Fitting a minibinder to a bacterial DUF6915 protein

The site on this bacterial DUF6915 domain-containing protein mixes two kinds of chemistry. Its helices and loops expose hydrophobic side chains alongside charged residues and polar backbone groups. A binder has to cover the oily surface while giving any polar group it buries a partner to replace the lost water.

Target sequence: MAKAWVHAESSAKRWGGVPEDYIAIHEKMDQTKSAHAEVTHRCVFHSAFGIFVIEDIFGRTLTNSAGRVVHVRDVAEQHVLEDLGFIPSLSDWLKEMPSQPWMAGVRKVPVRLVD

Starting binder, 73 residues in three helices: NNLSEEEKAKLIYLIQIFVISFKFIRKQDAGDEKLSAILIRAFRLFPEELGRELGKEAGEIAAQYRAEAESDN

The two are predicted to dock like this:
């Protein structure tokens, strides 16, 4: 939540208005933190796929309190860039993520789907 | 087309994060019909994205997980 507000402040500095104009987007992008303790929760909304979903949730544009039309994708992309320095694909998340012992078998999915 | 065992473990972990996160958000934001519909649509698209990025086996694994999650009401 403190991190979402920092992103909202950045959005207001970048596109005008006030942080309250942007906080809902940033809170949604960080909402998965409450579902997972690991930083890898970010793979959901800190990815190109996740930014597309954020656009679906909030629409293509918002109008801030100063009357400016702002693109939701730009707000979401800045959030990811501030956290990660680039916008990963899901493939990038898989490849760059170090293997950790807890990744195996927490909830099993069949890996042998063919005979 | 073959994922290593290490790659499969990371893929399953990533899939589980997606499923658990979408279920959590839908529960947390219960009553938001628009959000729920959007998350269901994203859930249907997610295996196609993984298949395109990581190959057929990854997409098939993700689709299996989607089918299981859809039956979990």
């Amino acid at each position: 939540m403190a991190k979402a507000w920092v992103h909202a402040e950045s959005s207001a500095k970048r596109w005008g208005g006030v942080p309250e104009d942007y906080i809902a987007i940033h809170e949604k992008m960080d909402q998965t933190k409450s579902a997972h303790a690991e930083v890898t929760h970010r793979c959901v909304f800190h990815s190109a796929f996740g930014i597309f979903v954020i656009e679906d949730i909030f629409g293509r544009t918002l109008t801030n309190s100063a009357g400016r039309v702002v693109h939701v994708r730009d707000v979401a992309e800045q959030h990811v860039l501030e956290d990660l320095g680039f916008i990963p694909s899901l493939s990038d998340w898989l490849k760059e993520m170090p293997s950790q012992p807890w990744m195996a078998g927490v909830r099993k999915v069949p890996v042998r789907l063919v005979d | 087309n073959n994922l290593s065992e290490e790659e499969k473990a990371k893929l399953i972990y990533l899939i589980q994060i997606f499923v658990i996160s979408f279920k959590f958000i839908r529960k947390q934001d219960a009553g938001d019909e628009k959000l729920s519909a959007i998350l269901i649509r994203a859930f249907r698209l997610f295996p196609e994205e993984l298949g395109r990025e990581l190959g057929k086996e990854a997409g098939e694994i993700a689709a299996q997980y989607r089918a299981e999650a859809e039956s979990d009401n």

Every structure and binding outcome here comes from computation, and none has been measured. Each mutant is made from the baseline, the best design so far, and compared with it.

What happens with tyrosine in place of the binder's Lys8 and isoleucine in place of its Gln64?

Prediction: Computed affinity falls steeply, and the binder has no reliable placement on the target. Neither Lys8 in helix 1 nor Gln64 in helix 3 touches the target steadily in the baseline, so their contacts do not explain the loss.

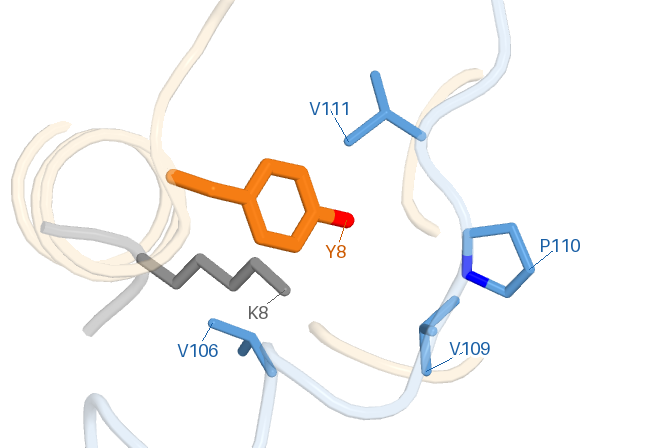
Tyrosine in place of Lys8, with the old side chain gray, the new one orange, and target Val106, Val109, Pro110 and Val111 blue. Here and below, any dashes link polar atoms that lie close in one sampled model; some don't hold up in repeat predictions, and the text doesn't count them.

What about leucine in place of both Phe18 and Ala42?

Prediction: Modelled affinity falls a long way. In the baseline, Phe18 of helix 1 sits against target Cys43, Val44, Phe49 and Leu90, while Ala42 of helix 2 meets target Val53. No dependable complex emerges for the mutant. Leucine may underfill the first site, crowd the second, or both.

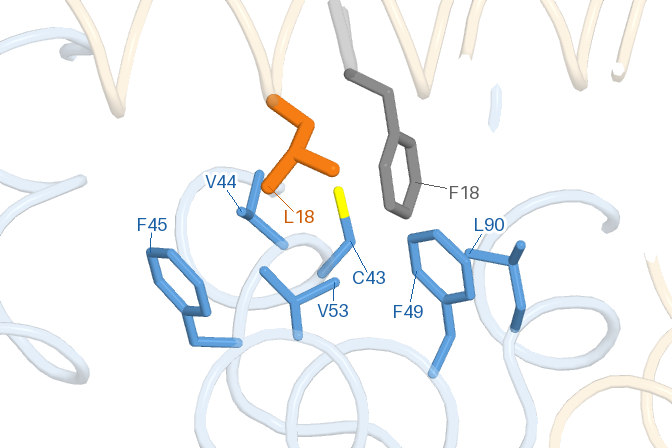
Leucine in place of Phe18, among target Cys43, Val44, Phe49 and Leu90.

How does the binder fare with phenylalanine in place of Tyr13?

Prediction: Expected affinity rises, and this mutant becomes the baseline. Either ring at this helix 1 position rests on target Met97, Trp102 and Met103, and dropping the hydroxyl plausibly suits those nonpolar neighbours. Elsewhere, binder Arg26 gains a hydrogen bond to the backbone of target Leu113, and binder Phe43 settles against that leucine.

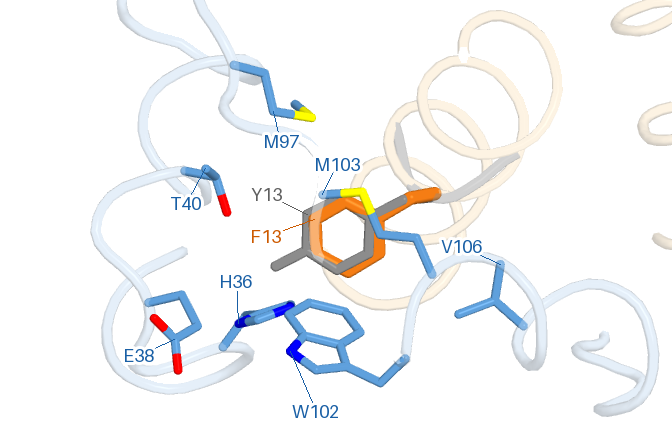
Phenylalanine in place of Tyr13, beside target Met97, Trp102 and Met103.

What does glycine in place of Leu54 do?

Prediction: It brings a large fall in predicted affinity. Leu54, in helix 2, lies against target Ser91 and Leu94. Glycine removes that side chain and tends to loosen helices, and either effect could explain why the mutant finds no convincing fit.

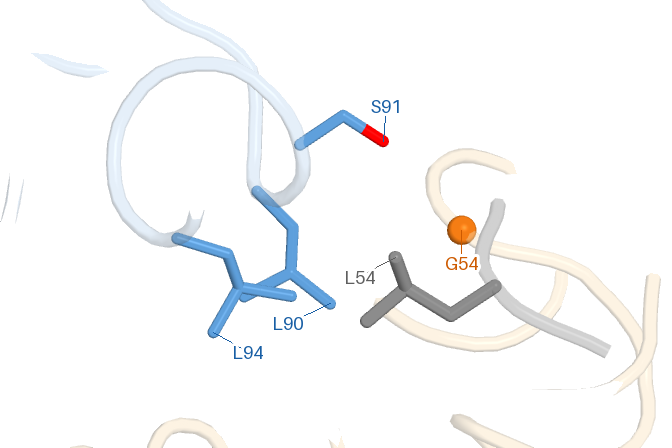
Glycine in place of Leu54, near target Leu90, Ser91 and Leu94.

What follows from leucine in place of Phe18 together with arginine in place of Leu39?

Prediction: Computed affinity falls sharply, leaving the binding mode unresolved. The ring that covers target Cys43, Val44, Phe49 and Leu90 is gone, and a charge appears in helix 2 where Leu39 only grazes target Val53 and Ile57. Both mutants carrying Leu18 fare badly, which casts suspicion on it, but neither isolates it.

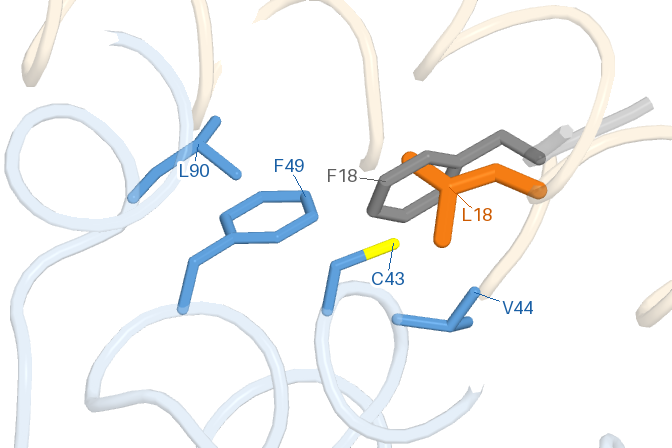
Leucine in place of Phe18, with target Cys43, Val44, Phe49 and Leu90.

What is the effect of alanine in place of Phe22?

Prediction: The fall in modelled affinity is large. Phe22 reaches from helix 1 to target Val44 and Phe45. A methyl group probably cannot span that distance, and the mutant cannot be placed with any certainty.

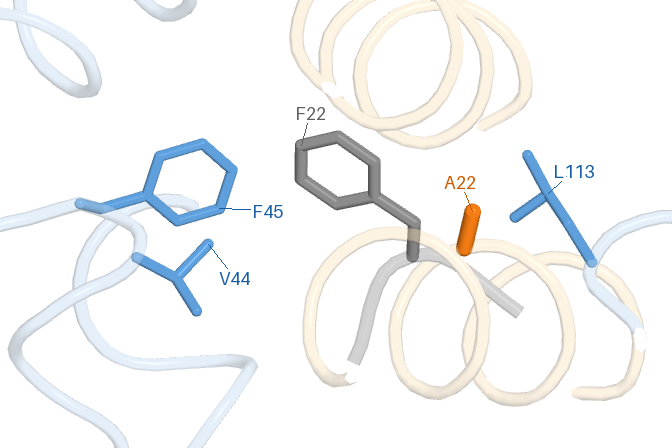
Alanine in place of Phe22, overlaid on the earlier design's pose near target Val44, Phe45 and Leu113.

How about proline in place of Glu5?

Prediction: Expected affinity holds about level, and the baseline stays. Glu5 forms a salt bridge with target Arg107, whereas proline makes no lasting contact. The bridge seems to contribute little, and proline is often tolerated this close to the start of a helix.

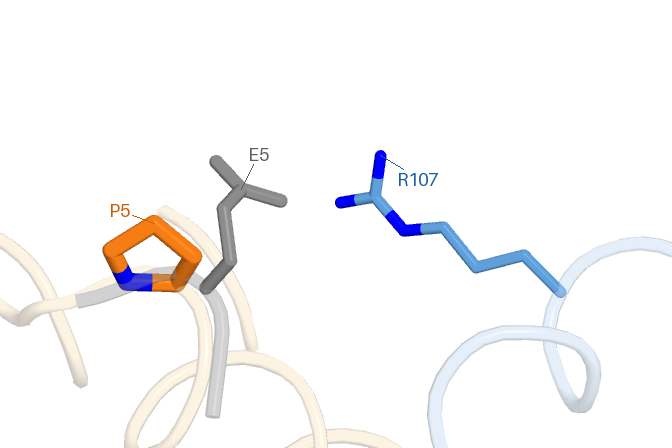
Proline in place of Glu5, with target Arg107.

What comes of tryptophan in place of Phe18?

Prediction: Computed affinity rises, so Trp18 joins Phe13 in the baseline. Tryptophan keeps the contacts with target Cys43, Val44, Phe49 and Leu90 and adds a hydrogen bond to the backbone of Cys43. A broader ring with an NH donor appears to satisfy both the hydrophobic surface and a polar group within it. Binder Ile20 and Tyr65 also pick up contacts with target Val111.

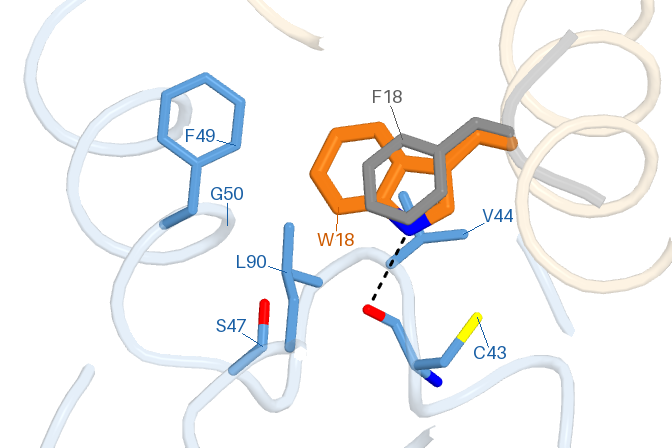
Tryptophan in place of Phe18, among target Cys43, Val44, Phe49 and Leu90.

Where does asparagine in place of Phe13 lead?

Prediction: Modelled affinity falls. The small amide still reaches target Met97 and Met103 but loses the ring's contact with Trp102. Binder Lys10 also gives up its hydrogen bond to the backbone of target Leu94, and although binder Leu14 gains target Trp93, that apparently does not compensate in this mutant.

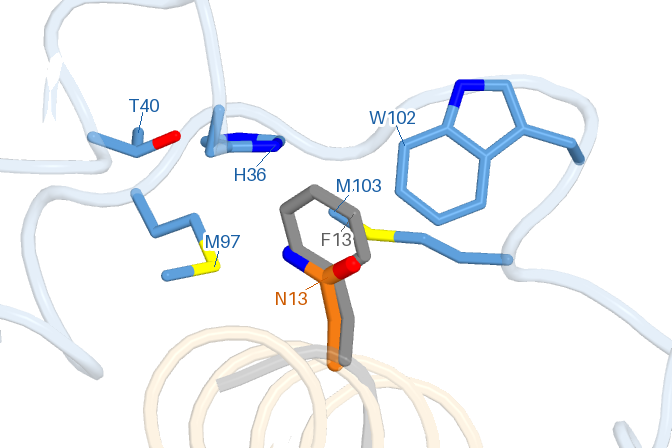
Asparagine in place of Phe13, beside target Met97, Trp102 and Met103.

What happens with arginine in place of Lys10?

Prediction: There is a fall in expected affinity. From helix 1, both side chains hydrogen-bond to the backbone of target Leu94 and Met97. Arginine adds a hydrogen bond to target Ser99 and trades packing against Leu94 for Met103. These contacts look no poorer, so they leave the result unexplained.

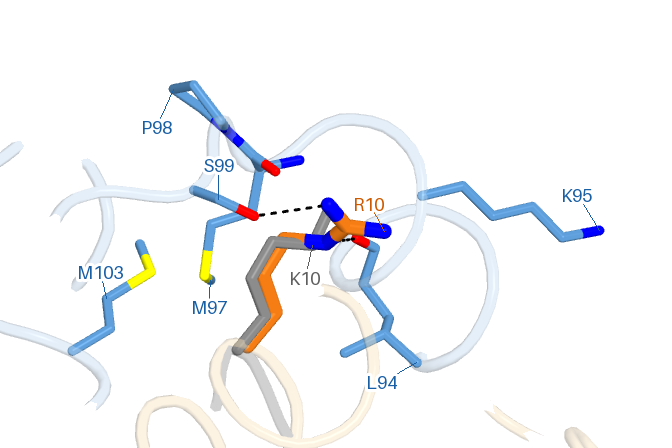
Arginine in place of Lys10, near target Leu94, Met97, Ser99 and Met103.

What does threonine in place of Ile25 do?

Prediction: Computed affinity falls heavily, with no trustworthy arrangement of the two chains. Ile25, late in helix 1, leans on target Gln31 and Phe45. Threonine is similarly branched but smaller and polar, which suggests that this spot needs hydrocarbon bulk.

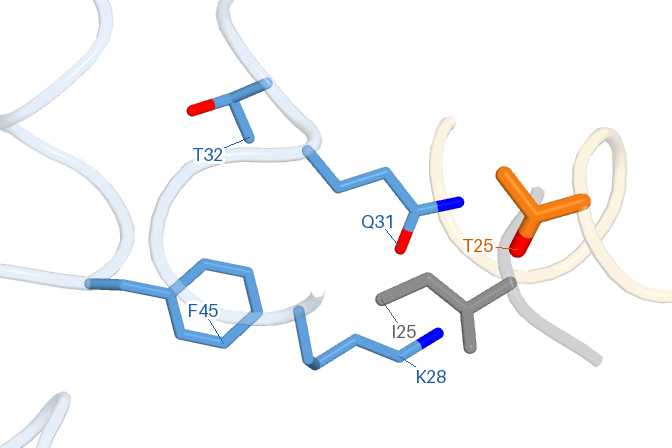
Threonine in place of Ile25, with target Lys28, Gln31, Thr32 and Phe45.

How does histidine in place of Trp18 turn out?

Prediction: Modelled affinity falls far below the baseline, and the binder's position becomes uncertain. Histidine also offers a ring NH, but it is smaller and more polar. Covering target Cys43, Val44, Phe49 and Leu90 probably matters more than having a donor, especially as phenylalanine serves here without one.

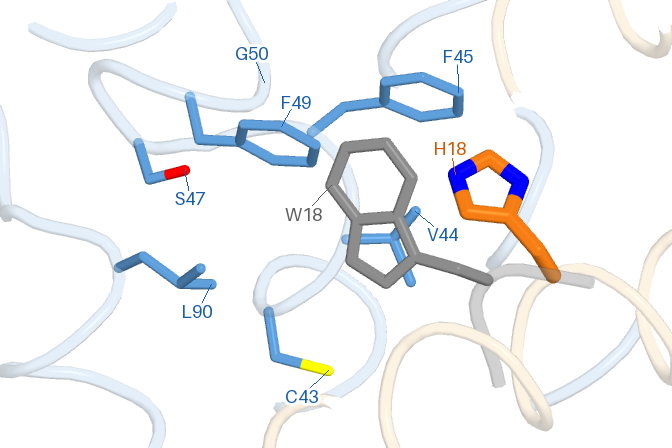
Histidine in place of Trp18, among target Cys43, Val44, Phe49 and Leu90.

What about aspartate in place of Gln16?

Prediction: Expected affinity is essentially unchanged, and the swap is not kept. Gln16, in helix 1, only brushes target Arg107, while aspartate forms a salt bridge with it. Binder Leu14 meanwhile loses touch with target Met97. The changes may cancel, or the bridge may be worth little in competition with water.

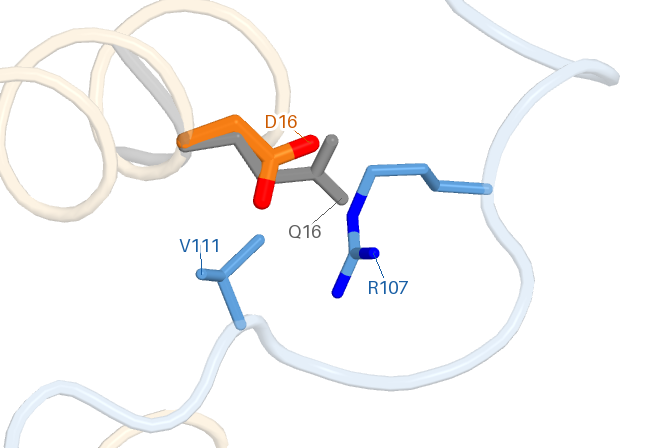
Aspartate in place of Gln16, near target Arg107 and Val111.

What results from arginine in place of Lys10 combined with asparagine in place of Phe13?

Prediction: Computed affinity falls steeply, and no credible complex is found. In the baseline, Lys10 holds the backbone of target Leu94 and Met97, while Phe13 covers target Met97, Trp102 and Met103. Each swap is unfavorable alone, and together they may unsettle this whole end of the interface.

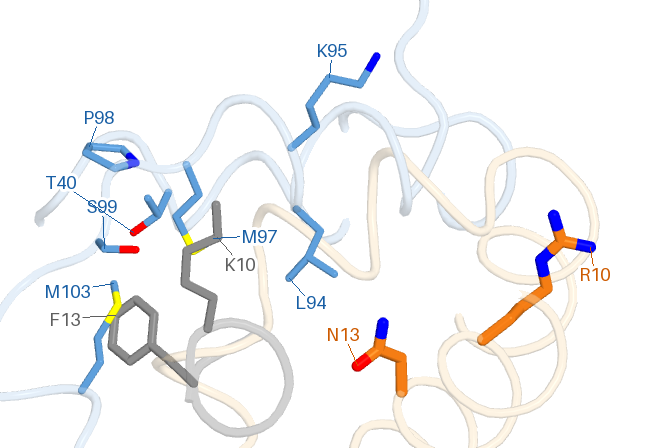
Arginine in place of Lys10 and asparagine in place of Phe13, overlaid on the earlier design's pose near target Leu94, Met97 and Met103.

How does the binder respond to arginine in place of Lys10 with glycine in place of Ala67?

Prediction: Modelled affinity takes a large fall, and the binder has no settled position. Lys10 engages target Leu94, Met97 and Ser99, but Ala67, in helix 3, has no regular target partner. Since Arg10 alone costs less, glycine may add harm by weakening the binder's own helix.

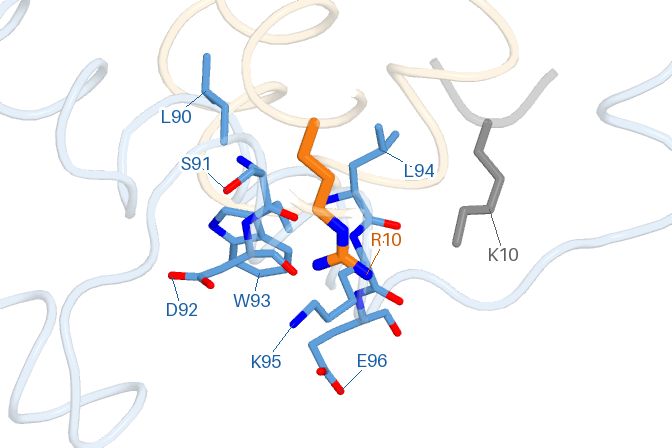
Arginine in place of Lys10, overlaid on the earlier design's pose with target Trp93, Leu94 and Lys95.

What is the effect of lysine in place of Glu53?

Prediction: Expected affinity falls sharply. Glu53, in helix 2, touches target Leu90 and hydrogen-bonds to the backbone of Leu90 and Ser91. A carboxylate can accept bonds from backbone NH groups and lysine's ammonium cannot, a likely reason why the mutant lacks a well-defined interface.

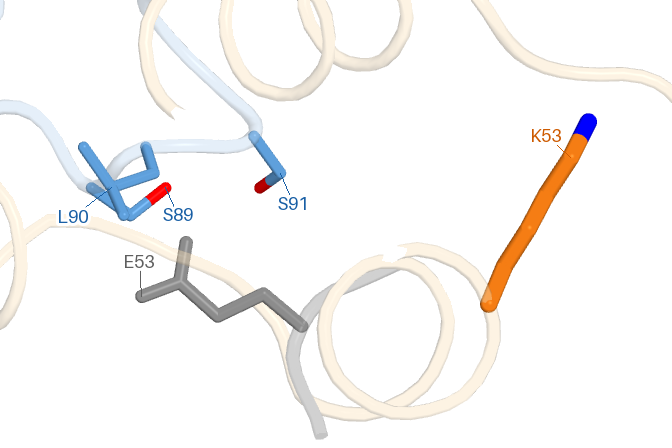
Lysine in place of Glu53, overlaid on the earlier design's pose beside target Ser89, Leu90 and Ser91.

What happens with isoleucine in place of Leu54?

Prediction: The computed affinity falls greatly, with no reliable fit to inspect. Isoleucine matches leucine in size but branches closer to the backbone. Taken with the glycine mutant, this suggests that the contact with target Ser91 and Leu94 depends on leucine's shape or its stronger preference for a helix.

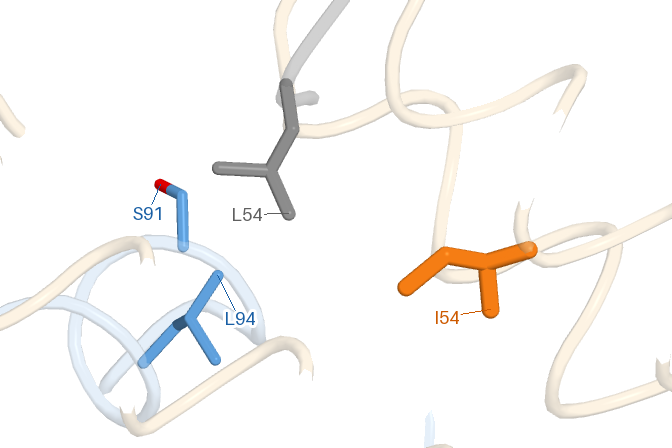
Isoleucine in place of Leu54, with target Ser91 and Leu94.

How does aspartate in place of Ile25 fare?

Prediction: A large fall in modelled affinity follows, and the complex is left in doubt. Aspartate puts a short, charged group where isoleucine meets target Gln31 and Phe45. As with threonine, the loss of nonpolar cover is a plausible cause.

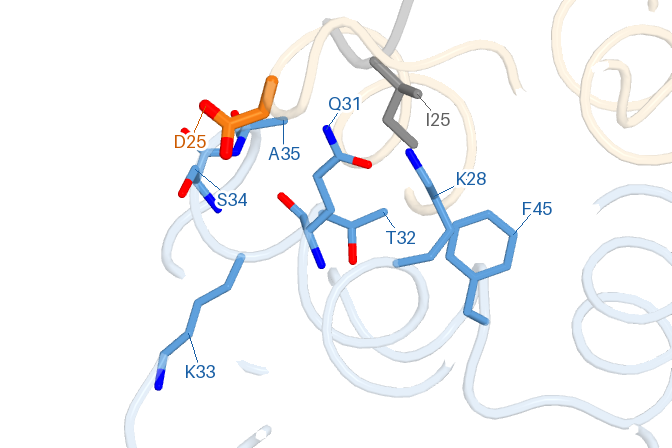
Aspartate in place of Ile25, near target Lys28, Gln31, Thr32 and Phe45.

What comes of asparagine in place of Phe13 together with glutamate in place of Ala63?

Prediction: Expected affinity rises, and both swaps enter the baseline. Asn13 again keeps target Met97 and Met103 and loses Trp102. Binder Leu14 gains target Trp93 and binder Ile17 gains target Met97, while Lys10 loses its hydrogen bonds to the target backbone. Because Asn13 alone is unfavorable, Glu63 appears to make the difference in this pairing. Yet position 63, in helix 3, has no steady target contact before or after, so the contacts do not show why.

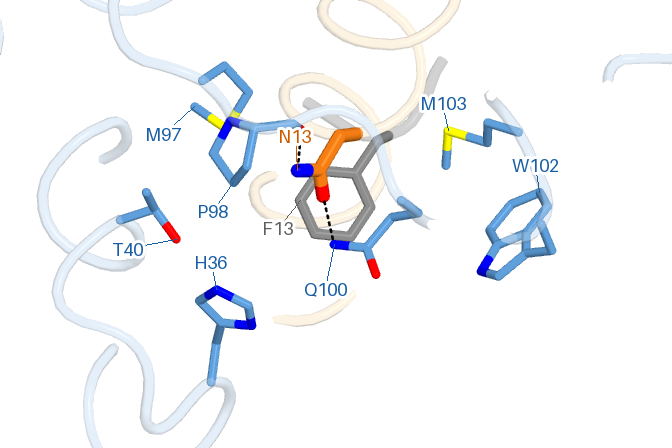
Asparagine in place of Phe13, with target His36, Thr40, Met97, Trp102 and Met103.

That mutant is the best design overall. It differs from the start by Asn13, Trp18 and Glu63, its predicted affinity is far higher, and its interface is modelled with confidence.

Final binder: NNLSEEEKAKLINLIQIWVISFKFIRKQDAGDEKLSAILIRAFRLFPEELGRELGKEAGEIAEQYRAEAESDN

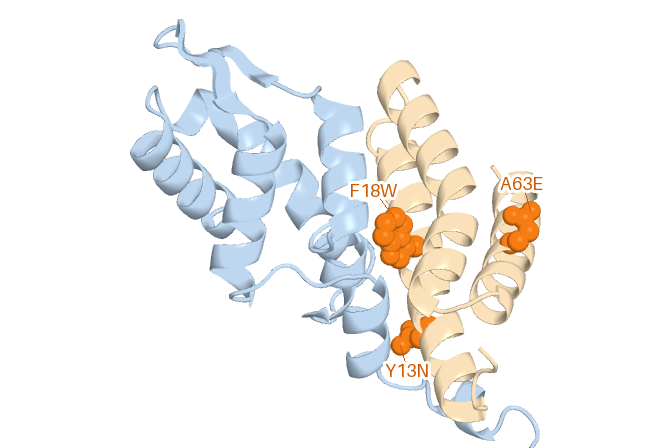
The whole final complex, with the target pale blue, the binder pale orange, and side chains that differ from the start as orange spheres.

For this target, the predictions favor a hydrophobic face built on binder helices 1 and 2. Position 18 wants a large aromatic over target Cys43, Val44, Phe49 and Leu90, and tryptophan, which also bonds to the backbone, does best of those tried. Binder Phe22 and Ile25 extend that cover to target Phe45, and position 54 favors leucine against target Ser91 and Leu94. Among the binder's polar residues, glutamate is preferred at 53 and lysine over arginine at 10. Position 13 depends on context: phenylalanine does best as a single swap, while asparagine comes out ahead when paired with Glu63.

The predictions argue against smaller or more polar side chains at binder positions 18, 22 and 25, glycine or isoleucine at 54, and charge reversal at 53. Making or breaking a salt bridge to target Arg107 changes little. Swaps away from the interface still need checking, since they can move predicted affinity in either direction.